The surface this binder covers is a strip of helix flanked by strand and loop residues, part greasy and part charged, on a HAD-IA family hydrolase from Priestia endophytica. Every structure and outcome here is computed, so each verdict reflects a model's assessment of the interface and no laboratory measurement.

The target sequence is: MAAPKAVTFDNFGTLIDWEGEIQKEFSKILAKHGITGVDVKALQRHWENRQFDYIQEKYRPYKEVLKNTLPMAFNDFGYPFTEEDCIEFSESMGRWQPFADTKQALLELKKYTKIVLITNTDDAIIKESVKQIGVEFDEIITAEQAGAYKPSHKGFHLALERLGLDKSEVLWEI

The starting binder is: NIAKKIKKLANKPDDRSIEKLWPLFEELREEFKRNKKEDREEARSLILILLAILIRKKFEKEKK

Predicted starting complex, target first:
């Protein structure tokens, strides 16, 4: 078995602690409306389910997905929100922080292989997110570039084209 | 537990350690994908550690 020429990573949930960061964002919104002591983790998980379905209906920029899915999740739980809350949520994603071990793990891997992001987000968002991580990736493929969200193969095909590699040379979807 | 198995095998820099570590790596990835409640952060961390070990071992094997 040969050493892979590249390793592809999902970003949010793998390299970025999006569950914790979304819970922080949702807690801030709820507190603005006088709501505390509720199961914010359940709300975050419900939002995830809603957005997973929403991105497969048709392609929309992920910033739009964030704006539109916050009302879905909050309405389902009976929580108040404003348009300003939706905008702030949508603008926060590039600032969501990596896990403590992310940078060092990636720096170690870079010694031996190319590191690649394939991520269900927008170019503008991933550009900011990579600044939080603090490493350079050899290639970054977004849903925006592909015109489709994973599990569509369009992003994977685009990655192979840019790397100049056969799919057997890549370790996929860490 | 899986973390202890990984640490033991990581100290053995031979072809058999790669063969034993790879199934554990795949088991962790499947658990991470399925584990929605507890220890997702631990599984994620172990995946990254094991990935670094496996990639290094394969790279070094091919450079000899």
């Amino acid at each position: 078995m040969a050493a892979p020429k590249a390793v592809t990573f999902d970003n949010f949930g793998t390299l970025i602690d999006w569950e914790g960061e979304i819970q922080k964002e949702f807690s801030k919104i709820l507190a603005k409306h006088g709501i505390t002591g509720v199961d914010v983790k359940a709300l975050q998980r419900h939002w995830e389910n809603r957005q997973f379905d929403y991105i497969q209906e048709k392609y929309r920029p992920y910033k739009e997905v964030l704006k539109n899915t916050l009302p879905m999740a909050f309405n389902d739980f009976g929580y108040p929100f404003t348009e300003e809350d939706c905008i702030e949520f949508s603008e926060s994603m590039g600032r969501w922080q990596p896990f403590a071990d992310t940078k060092q793990a990636l720096l170690e891997l870079k010694k031996y292989t190319k590191i690649v992001l394939i991520t269900n987000t927008d170019d503008a968002i991933i550009k900011e997110s990579v600044k939080q991580i603090g490493v350079e990736f050899d290639e970054i493929i977004t849903a925006e570039q592909a015109g489709a969200y994973k599990p569509s193969h369009k992003g994977f095909h685009l990655a192979l084209e840019r790397l100049g590699l056969d799919k057997s040379e890549v370790l996929w979807e860490i | 537990n899986i973390a202890k198995k990984i640490k033991k095998l990581a100290n053995k820099p031979d072809d058999r350690s790669i063969e034993k570590l790879w199934p554990l790596f795949e088991e962790l990835r499947e658990e991470f994908k399925r584990n929605k409640k507890e220890d997702r952060e631990e599984a994620r961390s172990l995946i990254l550690i094991l990935l670094a070990i496996l990639i290094r071992k394969k790279f070094e094997k091919e450079k000899k």

At the outset, the binder's third helix runs from target Thr14 and Asp101, past Ala105, Leu109 and Tyr112, to the target's N-terminus. Its second helix meets target Met1, Leu171 and Trp172. Each round applies a set of swaps to the parent sequence, the best design so far, and is judged against it. Swaps always refer to the binder.

We begin with p.Ala52Arg, p.Ile55Val, p.Lys58Val and p.Phe59Tyr, and predicted affinity rises. All four lie in the third helix. Ala52 only grazes target Glu108 and Leu109, whereas the longer arginine lies against both and reaches Ala105. Binder Val55 trades target Pro4 for Tyr112, keeping Leu109 and Thr113. Val58 shifts from target Met1 to Ala2, keeping Ala3, and Tyr59 stays on target Tyr112. Fuller coverage of the target helix may explain the gain, though no single swap can claim it. This becomes the parent sequence.

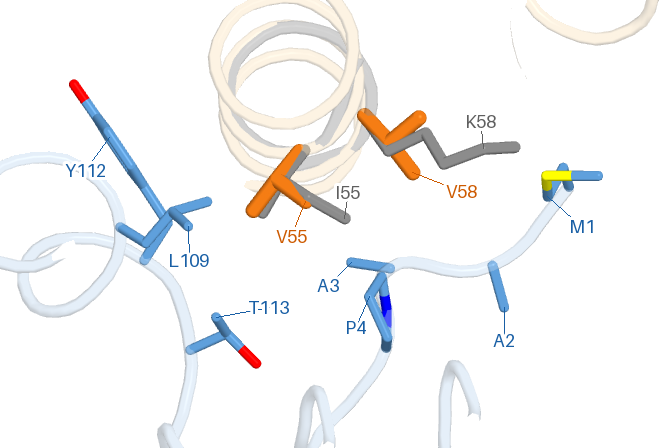
The swaps p.Ile55Val and p.Lys58Val near target Ala2, Ala3, Leu109 and Tyr112, with old side chains gray, new ones orange and target residues blue. Each close-up shows one of several predicted models, with close polar atoms joined by dashes; a bond that most other predictions lack is treated as absent in the text.

Round two brings p.Arg29Tyr, p.Arg44Glu, p.Arg52Gly and p.Glu62Asn. Computed binding goes down sharply, and the model cannot place the binder reliably. In the parent, Arg44 hydrogen-bonds to the backbone of target Thr14, rests against Phe99 and forms a salt bridge with Asp101. Glutamate would bring a negative charge to that aspartate, a plausible liability among several.

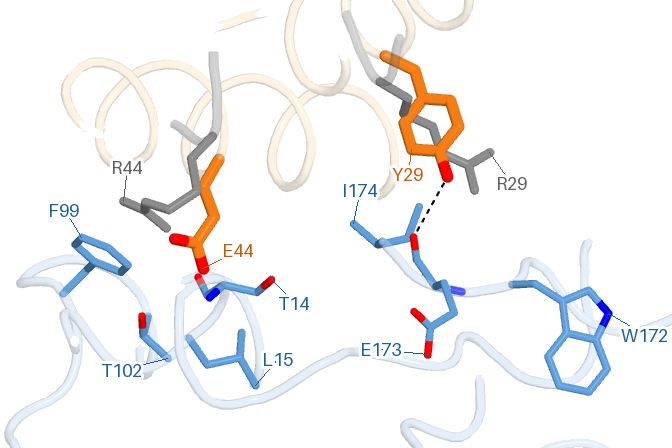
The swaps p.Arg44Glu and p.Arg29Tyr, with target Thr14, Phe99 and Trp172.

With p.Trp22Ile, p.Arg29Val, p.Arg40Leu and p.Arg44Met, predicted affinity is far lower, and no dependable complex emerges. Binder Trp22 normally covers target Met1 and Leu171, while Arg29 hydrogen-bonds to the backbone of target Trp172. Valine and methionine cannot donate the side-chain hydrogen bonds of Arg29 and Arg44, which may contribute.

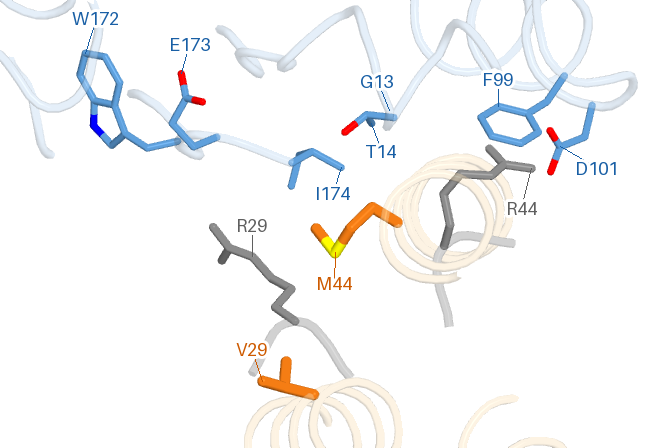
The swaps p.Arg44Met and p.Arg29Val overlaid on the parent's pose, near target Thr14, Asp101 and Trp172.

The next set, p.Phe32Leu, p.Glu38Gln, p.Glu60Arg and p.Glu62Arg, is computed to be strongly unfavorable. The first three positions lose only marginal contacts. Binder Glu62, however, sits against target Ala2 and Ala3 and hydrogen-bonds to the Ala3 backbone, while arginine merely brushes Ala3. That loosened helix end may outweigh a new salt bridge from binder Lys37 to target Asp17.

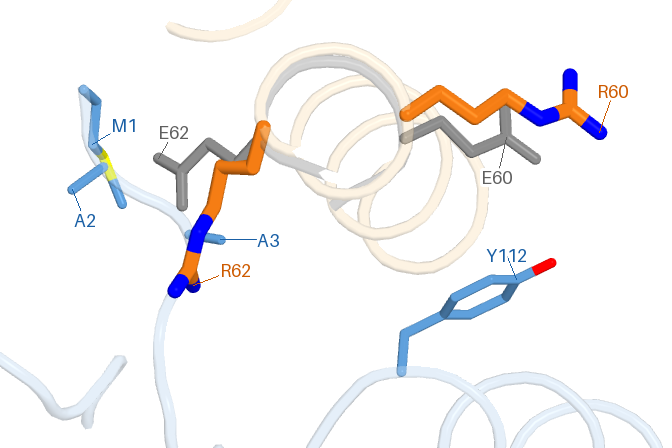
The swaps p.Glu62Arg and p.Glu60Arg, with target Ala2, Ala3 and Tyr112.

Round five pairs p.Arg52Ala with p.Glu60Gly, and predicted affinity falls. Back at alanine, position 52 leaves target Ala105 and hardly reaches Glu108 or Leu109. This supports a role for the long arginine, although Gly60 also loses a faint contact with target Tyr112 and may destabilize the binder's helix.

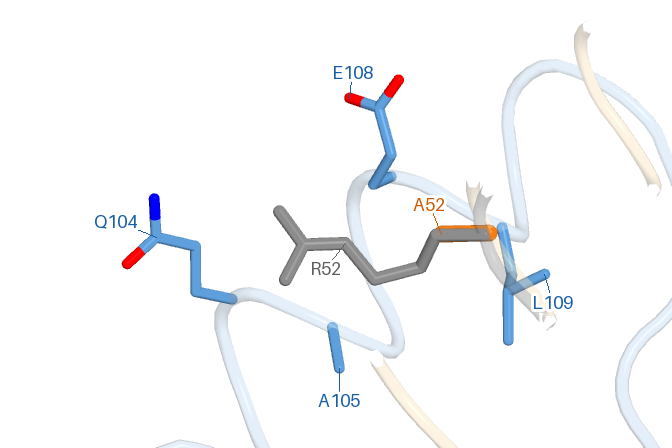
The swap p.Arg52Ala beside target Ala105, Glu108 and Leu109.

Together, p.Phe25Asp, p.Lys37Pro, p.Arg56Tyr and p.Tyr59Lys are predicted to weaken binding greatly. The binder's placement becomes uncertain, so we can reason only from the parent. There, Phe25 leans on target Leu171, a nonpolar neighbor ill suited to aspartate, and both Arg56 and Tyr59 lie against target Tyr112.

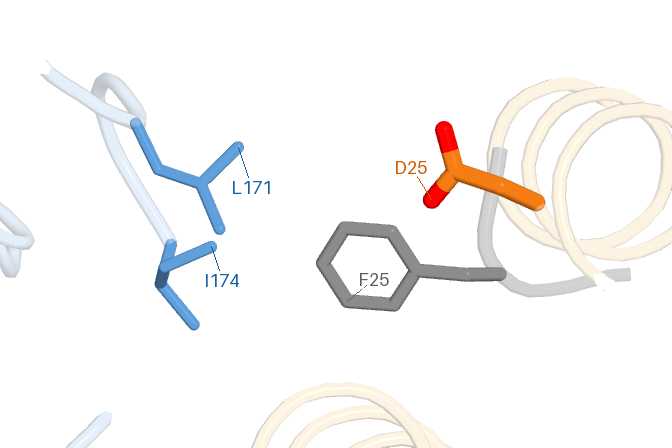
The swap p.Phe25Asp superimposed on the parent's pose, near target Leu171 and Ile174.

For p.Arg29Glu, p.Leu48Val, p.Val55Ile and p.Arg56Thr, computed binding drops steeply, with no trustworthy arrangement of the chains. Glutamate cannot replace Arg29 as a donor to the target Trp172 backbone, and shorter side chains at 48 and 56 may fall short of target Ala105 and Tyr112. Isoleucine at 55 seems a less likely culprit, since the starting design accommodates it.

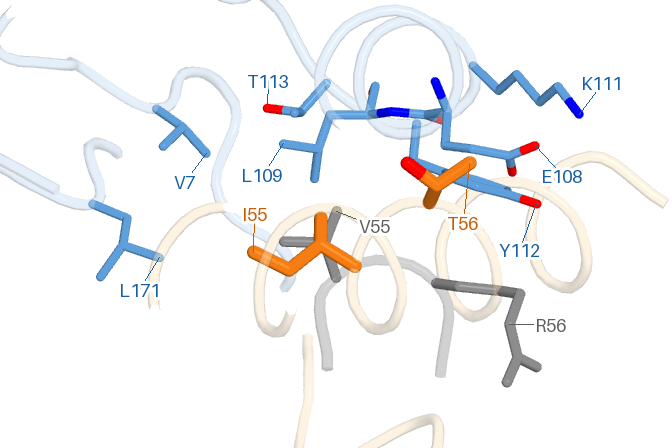
The swaps p.Val55Ile and p.Arg56Thr laid onto the parent's pose, with target Leu109, Tyr112 and Thr113.

Round eight tests p.Arg44Glu and p.Val55Tyr, and predicted affinity falls a long way. The docking is again unresolved. Glu44 would forfeit the salt bridge to target Asp101, and tyrosine may be too bulky for valine's place among target Leu109, Tyr112 and Thr113. Either could be enough.

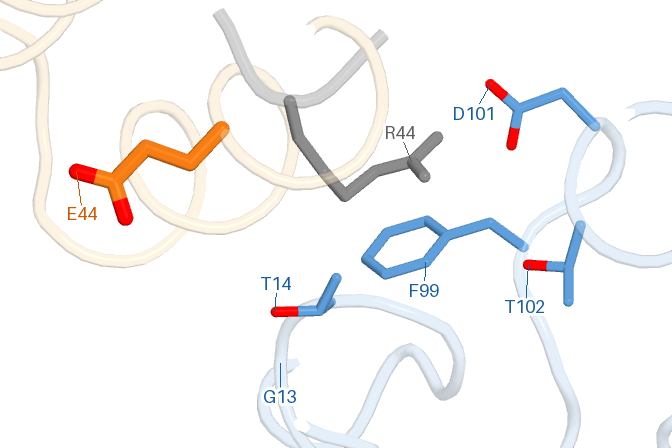
The swap p.Arg44Glu set on the parent's pose, near target Thr14, Phe99 and Asp101.

After p.Arg40Asp and p.Glu62Lys, predicted affinity is lower. Position 40 gives up a glancing contact with target Glu19, while binder Asp39 gains a salt bridge to target Lys41. Like arginine before it, Lys62 retains only a light touch on target Ala3, suggesting that the glutamate's backbone hydrogen bond is useful.

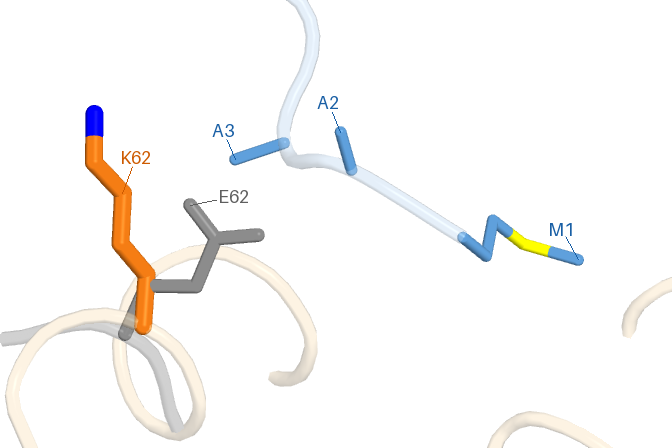
The swap p.Glu62Lys beside target Met1, Ala2 and Ala3.

Now come p.Lys37Leu, p.Arg44Pro, p.Leu51Lys and p.Tyr59Trp, which are computed to be highly unfavorable. The model settles on no clear binding mode. The parent's Leu51 nestles among target Val7, Phe9, Leu109 and Ile174, where burying a lysine charge should be costly. Proline at 44 removes the arginine's contacts and may also distort the helix.

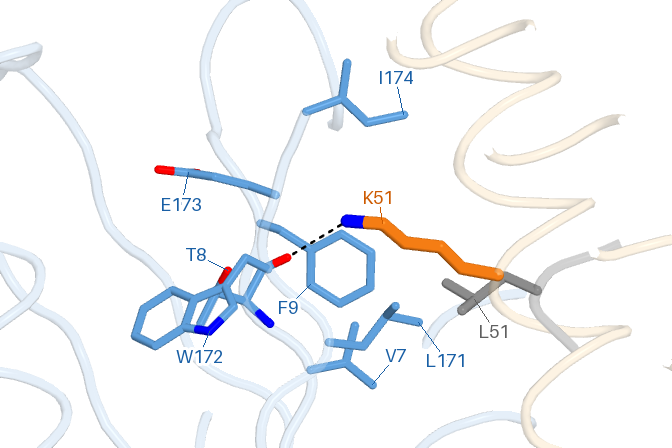
The swap p.Leu51Lys, with target Val7, Phe9 and Ile174.

Round eleven combines p.Arg44His, p.Leu48Gln, p.Arg52Glu and p.Tyr59Arg. Computed binding goes down heavily, leaving the binder's position in doubt. Histidine probably lacks the reach and steady charge that Arg44 offers target Asp101. Glutamine puts a polar group where leucine meets target Ala105, and Glu52 would face the like charge of target Glu108.

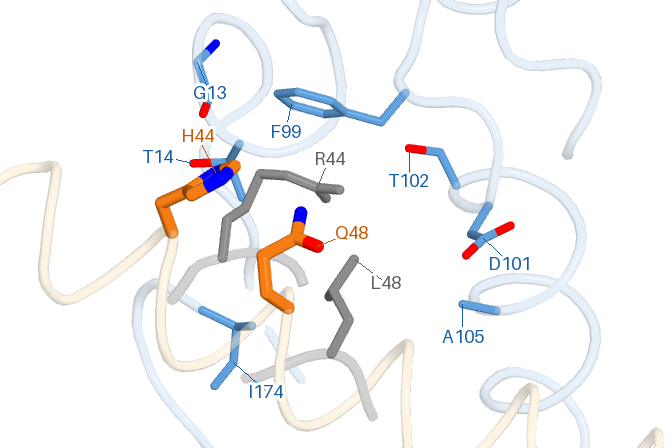
The swaps p.Arg44His and p.Leu48Gln near target Phe99, Asp101 and Ala105.

The swaps p.Arg29Tyr, p.Lys37Arg, p.Ser45Asp and p.Glu60Asp are predicted to weaken binding severely, and no convincing complex forms. Binder Ser45 lies at the edge of target Asp101, so aspartate there could be repelled. Tyrosine may also be unable to reproduce the hydrogen bond from Arg29 to target Trp172.

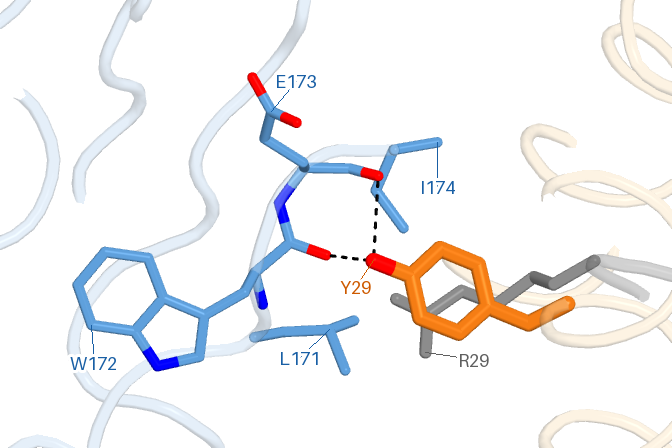
The swap p.Arg29Tyr beside target Trp172, Glu173 and Ile174.

With p.Lys37Glu, p.Glu41Trp, p.Leu51Met and p.Glu62Val, predicted affinity falls markedly. Some new contacts look attractive: Glu37 turns a like-charge encounter with target Arg45 into a salt bridge, and Trp41 leaves target Phe99 to hydrogen-bond with Glu19. Meanwhile, Met51 loses target Ile174, Val62 loses the bond to target Ala3, and binder Val58 slips off target Ala2. Those losses may dominate; a new salt bridge does not guarantee a better interface.

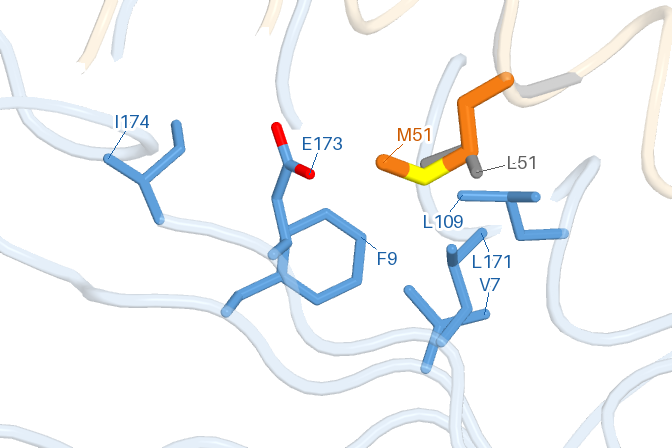
The swap p.Leu51Met among target Val7, Phe9, Leu109 and Ile174.

Round fourteen introduces p.Phe25Ser, p.Phe32Leu, p.Arg56Met and p.Glu62Phe, and predicted affinity is much lower. The modelled placement is too uncertain to show new contacts. Serine offers target Leu171 little of the nonpolar surface of Phe25, and a phenylalanine side chain at 62 cannot hydrogen-bond to target Ala3.

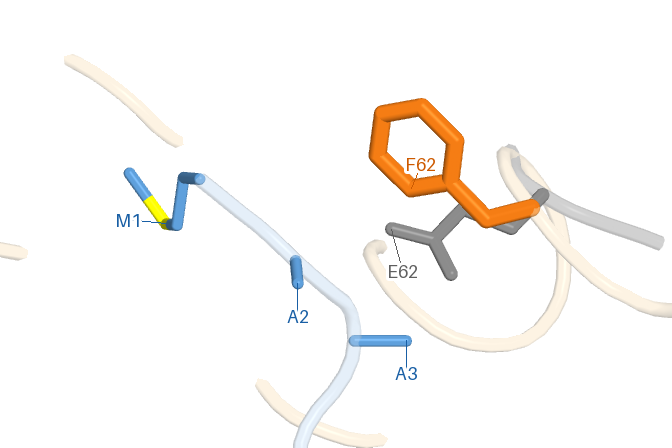
The swap p.Glu62Phe near target Met1, Ala2 and Ala3.

The pair p.Arg44Ser and p.Arg52Asp sends computed binding far down, without a credible docked structure. Both remove long, positive side chains facing the target's acidic Asp101 and Glu108. Lost reach and poorer charge matching are reasonable explanations, but the two effects cannot be separated.

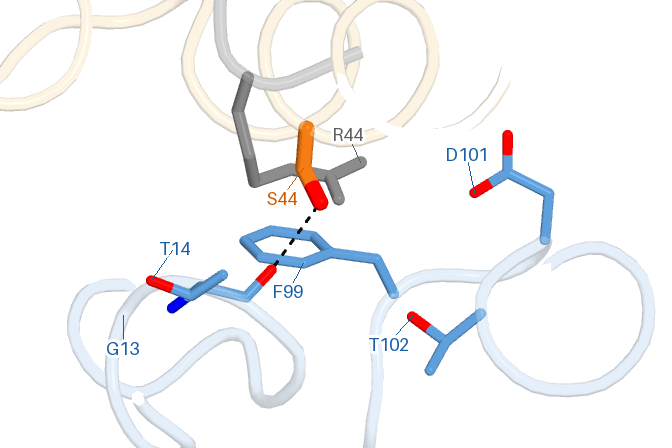
The swap p.Arg44Ser, with target Thr14, Phe99 and Asp101.

In round sixteen, p.Lys36Arg and p.Gly37's introduction by p.Lys37Gly are predicted to strengthen binding. Both sit in the loop before the binder's third helix. Lys37 has been lying against the similarly charged target Arg45, whereas Gly37 hydrogen-bonds through its backbone to target Glu19. Glycine's flexibility may permit that fit. Yet Arg36 now presses against target Arg45, where Lys36 made only slight contact, and binder Glu41 approaches target Asp17, so charge relief alone does not explain the gain. Both swaps enter the parent sequence.

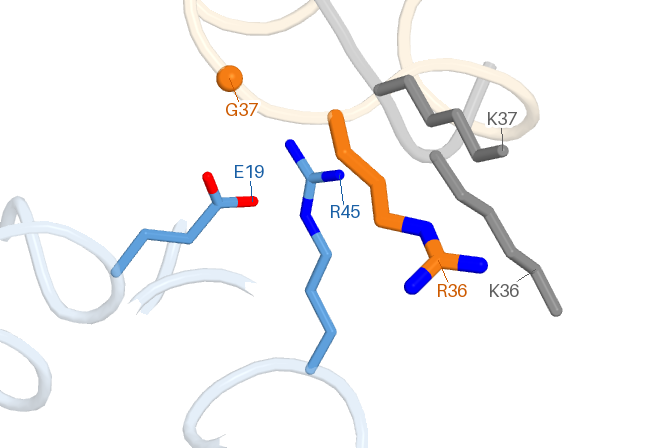
The swaps p.Lys36Arg and p.Lys37Gly, with target Glu19 and Arg45.

On this parent, p.Ser45Asn, p.Leu48Arg, p.Val58Gly and p.Tyr59Leu are computed to be very unfavorable, and the model finds no secure fit. Arginine would put bulk and charge where Leu48 meets the small target Ala105. Glycine removes the side chain touching target Ala2 and Ala3, and leucine takes away the ring beside target Tyr112.

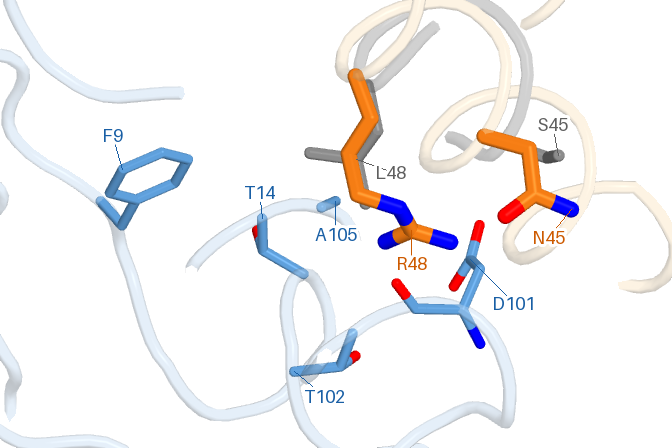
The swaps p.Leu48Arg and p.Ser45Asn overlaid on the parent's pose, near target Asp101 and Ala105.

Round eighteen applies p.Arg36Ala, p.Arg40Asn, p.Ser45Asn and p.Arg52Glu, and predicted affinity falls substantially. In this parent, Arg52 forms a salt bridge with target Glu108. Glutamate replaces it with a like-charge contact and no longer covers target Ala105 or Leu109, a likely source of the loss. Ala36 and Asn40 disengage, Asn45 still only skims target Asp101, and binder Gly37 loses its bond to target Glu19.

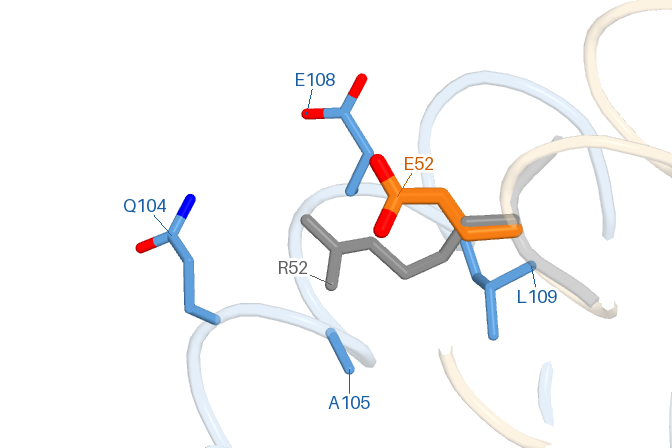
The swap p.Arg52Glu beside target Ala105, Glu108 and Leu109.

The best design overall comes from round sixteen, carrying p.Lys36Arg, p.Lys37Gly, p.Ala52Arg, p.Ile55Val, p.Lys58Val and p.Phe59Tyr. Its predicted affinity is higher than that of the starting binder, and its interface is modelled with confidence.

Its sequence is: NIAKKIKKLANKPDDRSIEKLWPLFEELREEFKRNRGEDREEARSLILILLRILVRKVYEKEKK

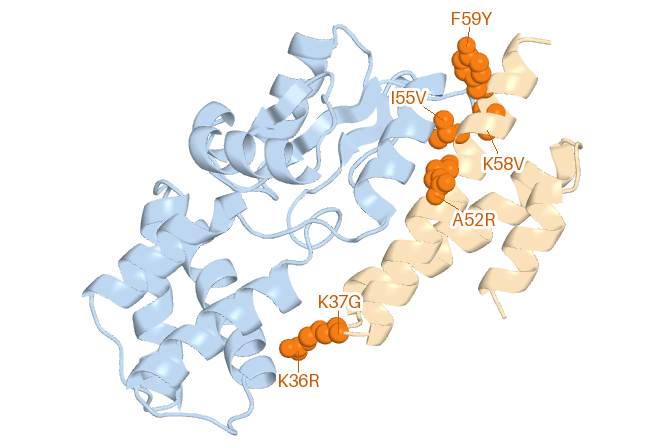
The final complex, with the target pale blue, the binder pale orange and side chains that differ from the start as orange spheres.

So what does this target want? Since the swaps always come in groups, preferences at single positions remain inferences. The predictions favor a nonpolar center on the binder's third helix: Leu48 against target Ala105, Leu51 among target Val7, Phe9 and Leu109, and a compact Val55 between target Leu109, Tyr112 and Thr113. They favor long, positive side chains alongside it, with Arg44 meeting target Asp101 and the Thr14 backbone, and Arg52 meeting target Glu108.

Toward the helix end, the models prefer Arg56 and an aromatic residue at 59 against target Tyr112, with Val58 and a hydrogen-bonding Glu62 at target Ala2 and Ala3. On the second helix, they retain aromatic residues at 22 and 25, near target Leu171, and Arg29 as a donor to the target Trp172 backbone. In the loop, they favor Arg36 together with Gly37, whose backbone reaches target Glu19.

The predictions argue against acidic residues at binder positions 44, 45 and 52, polar or charged ones at 25, 48 and 51, a large ring at 55, and giving up the hydrogen bonds of Arg29 or Glu62.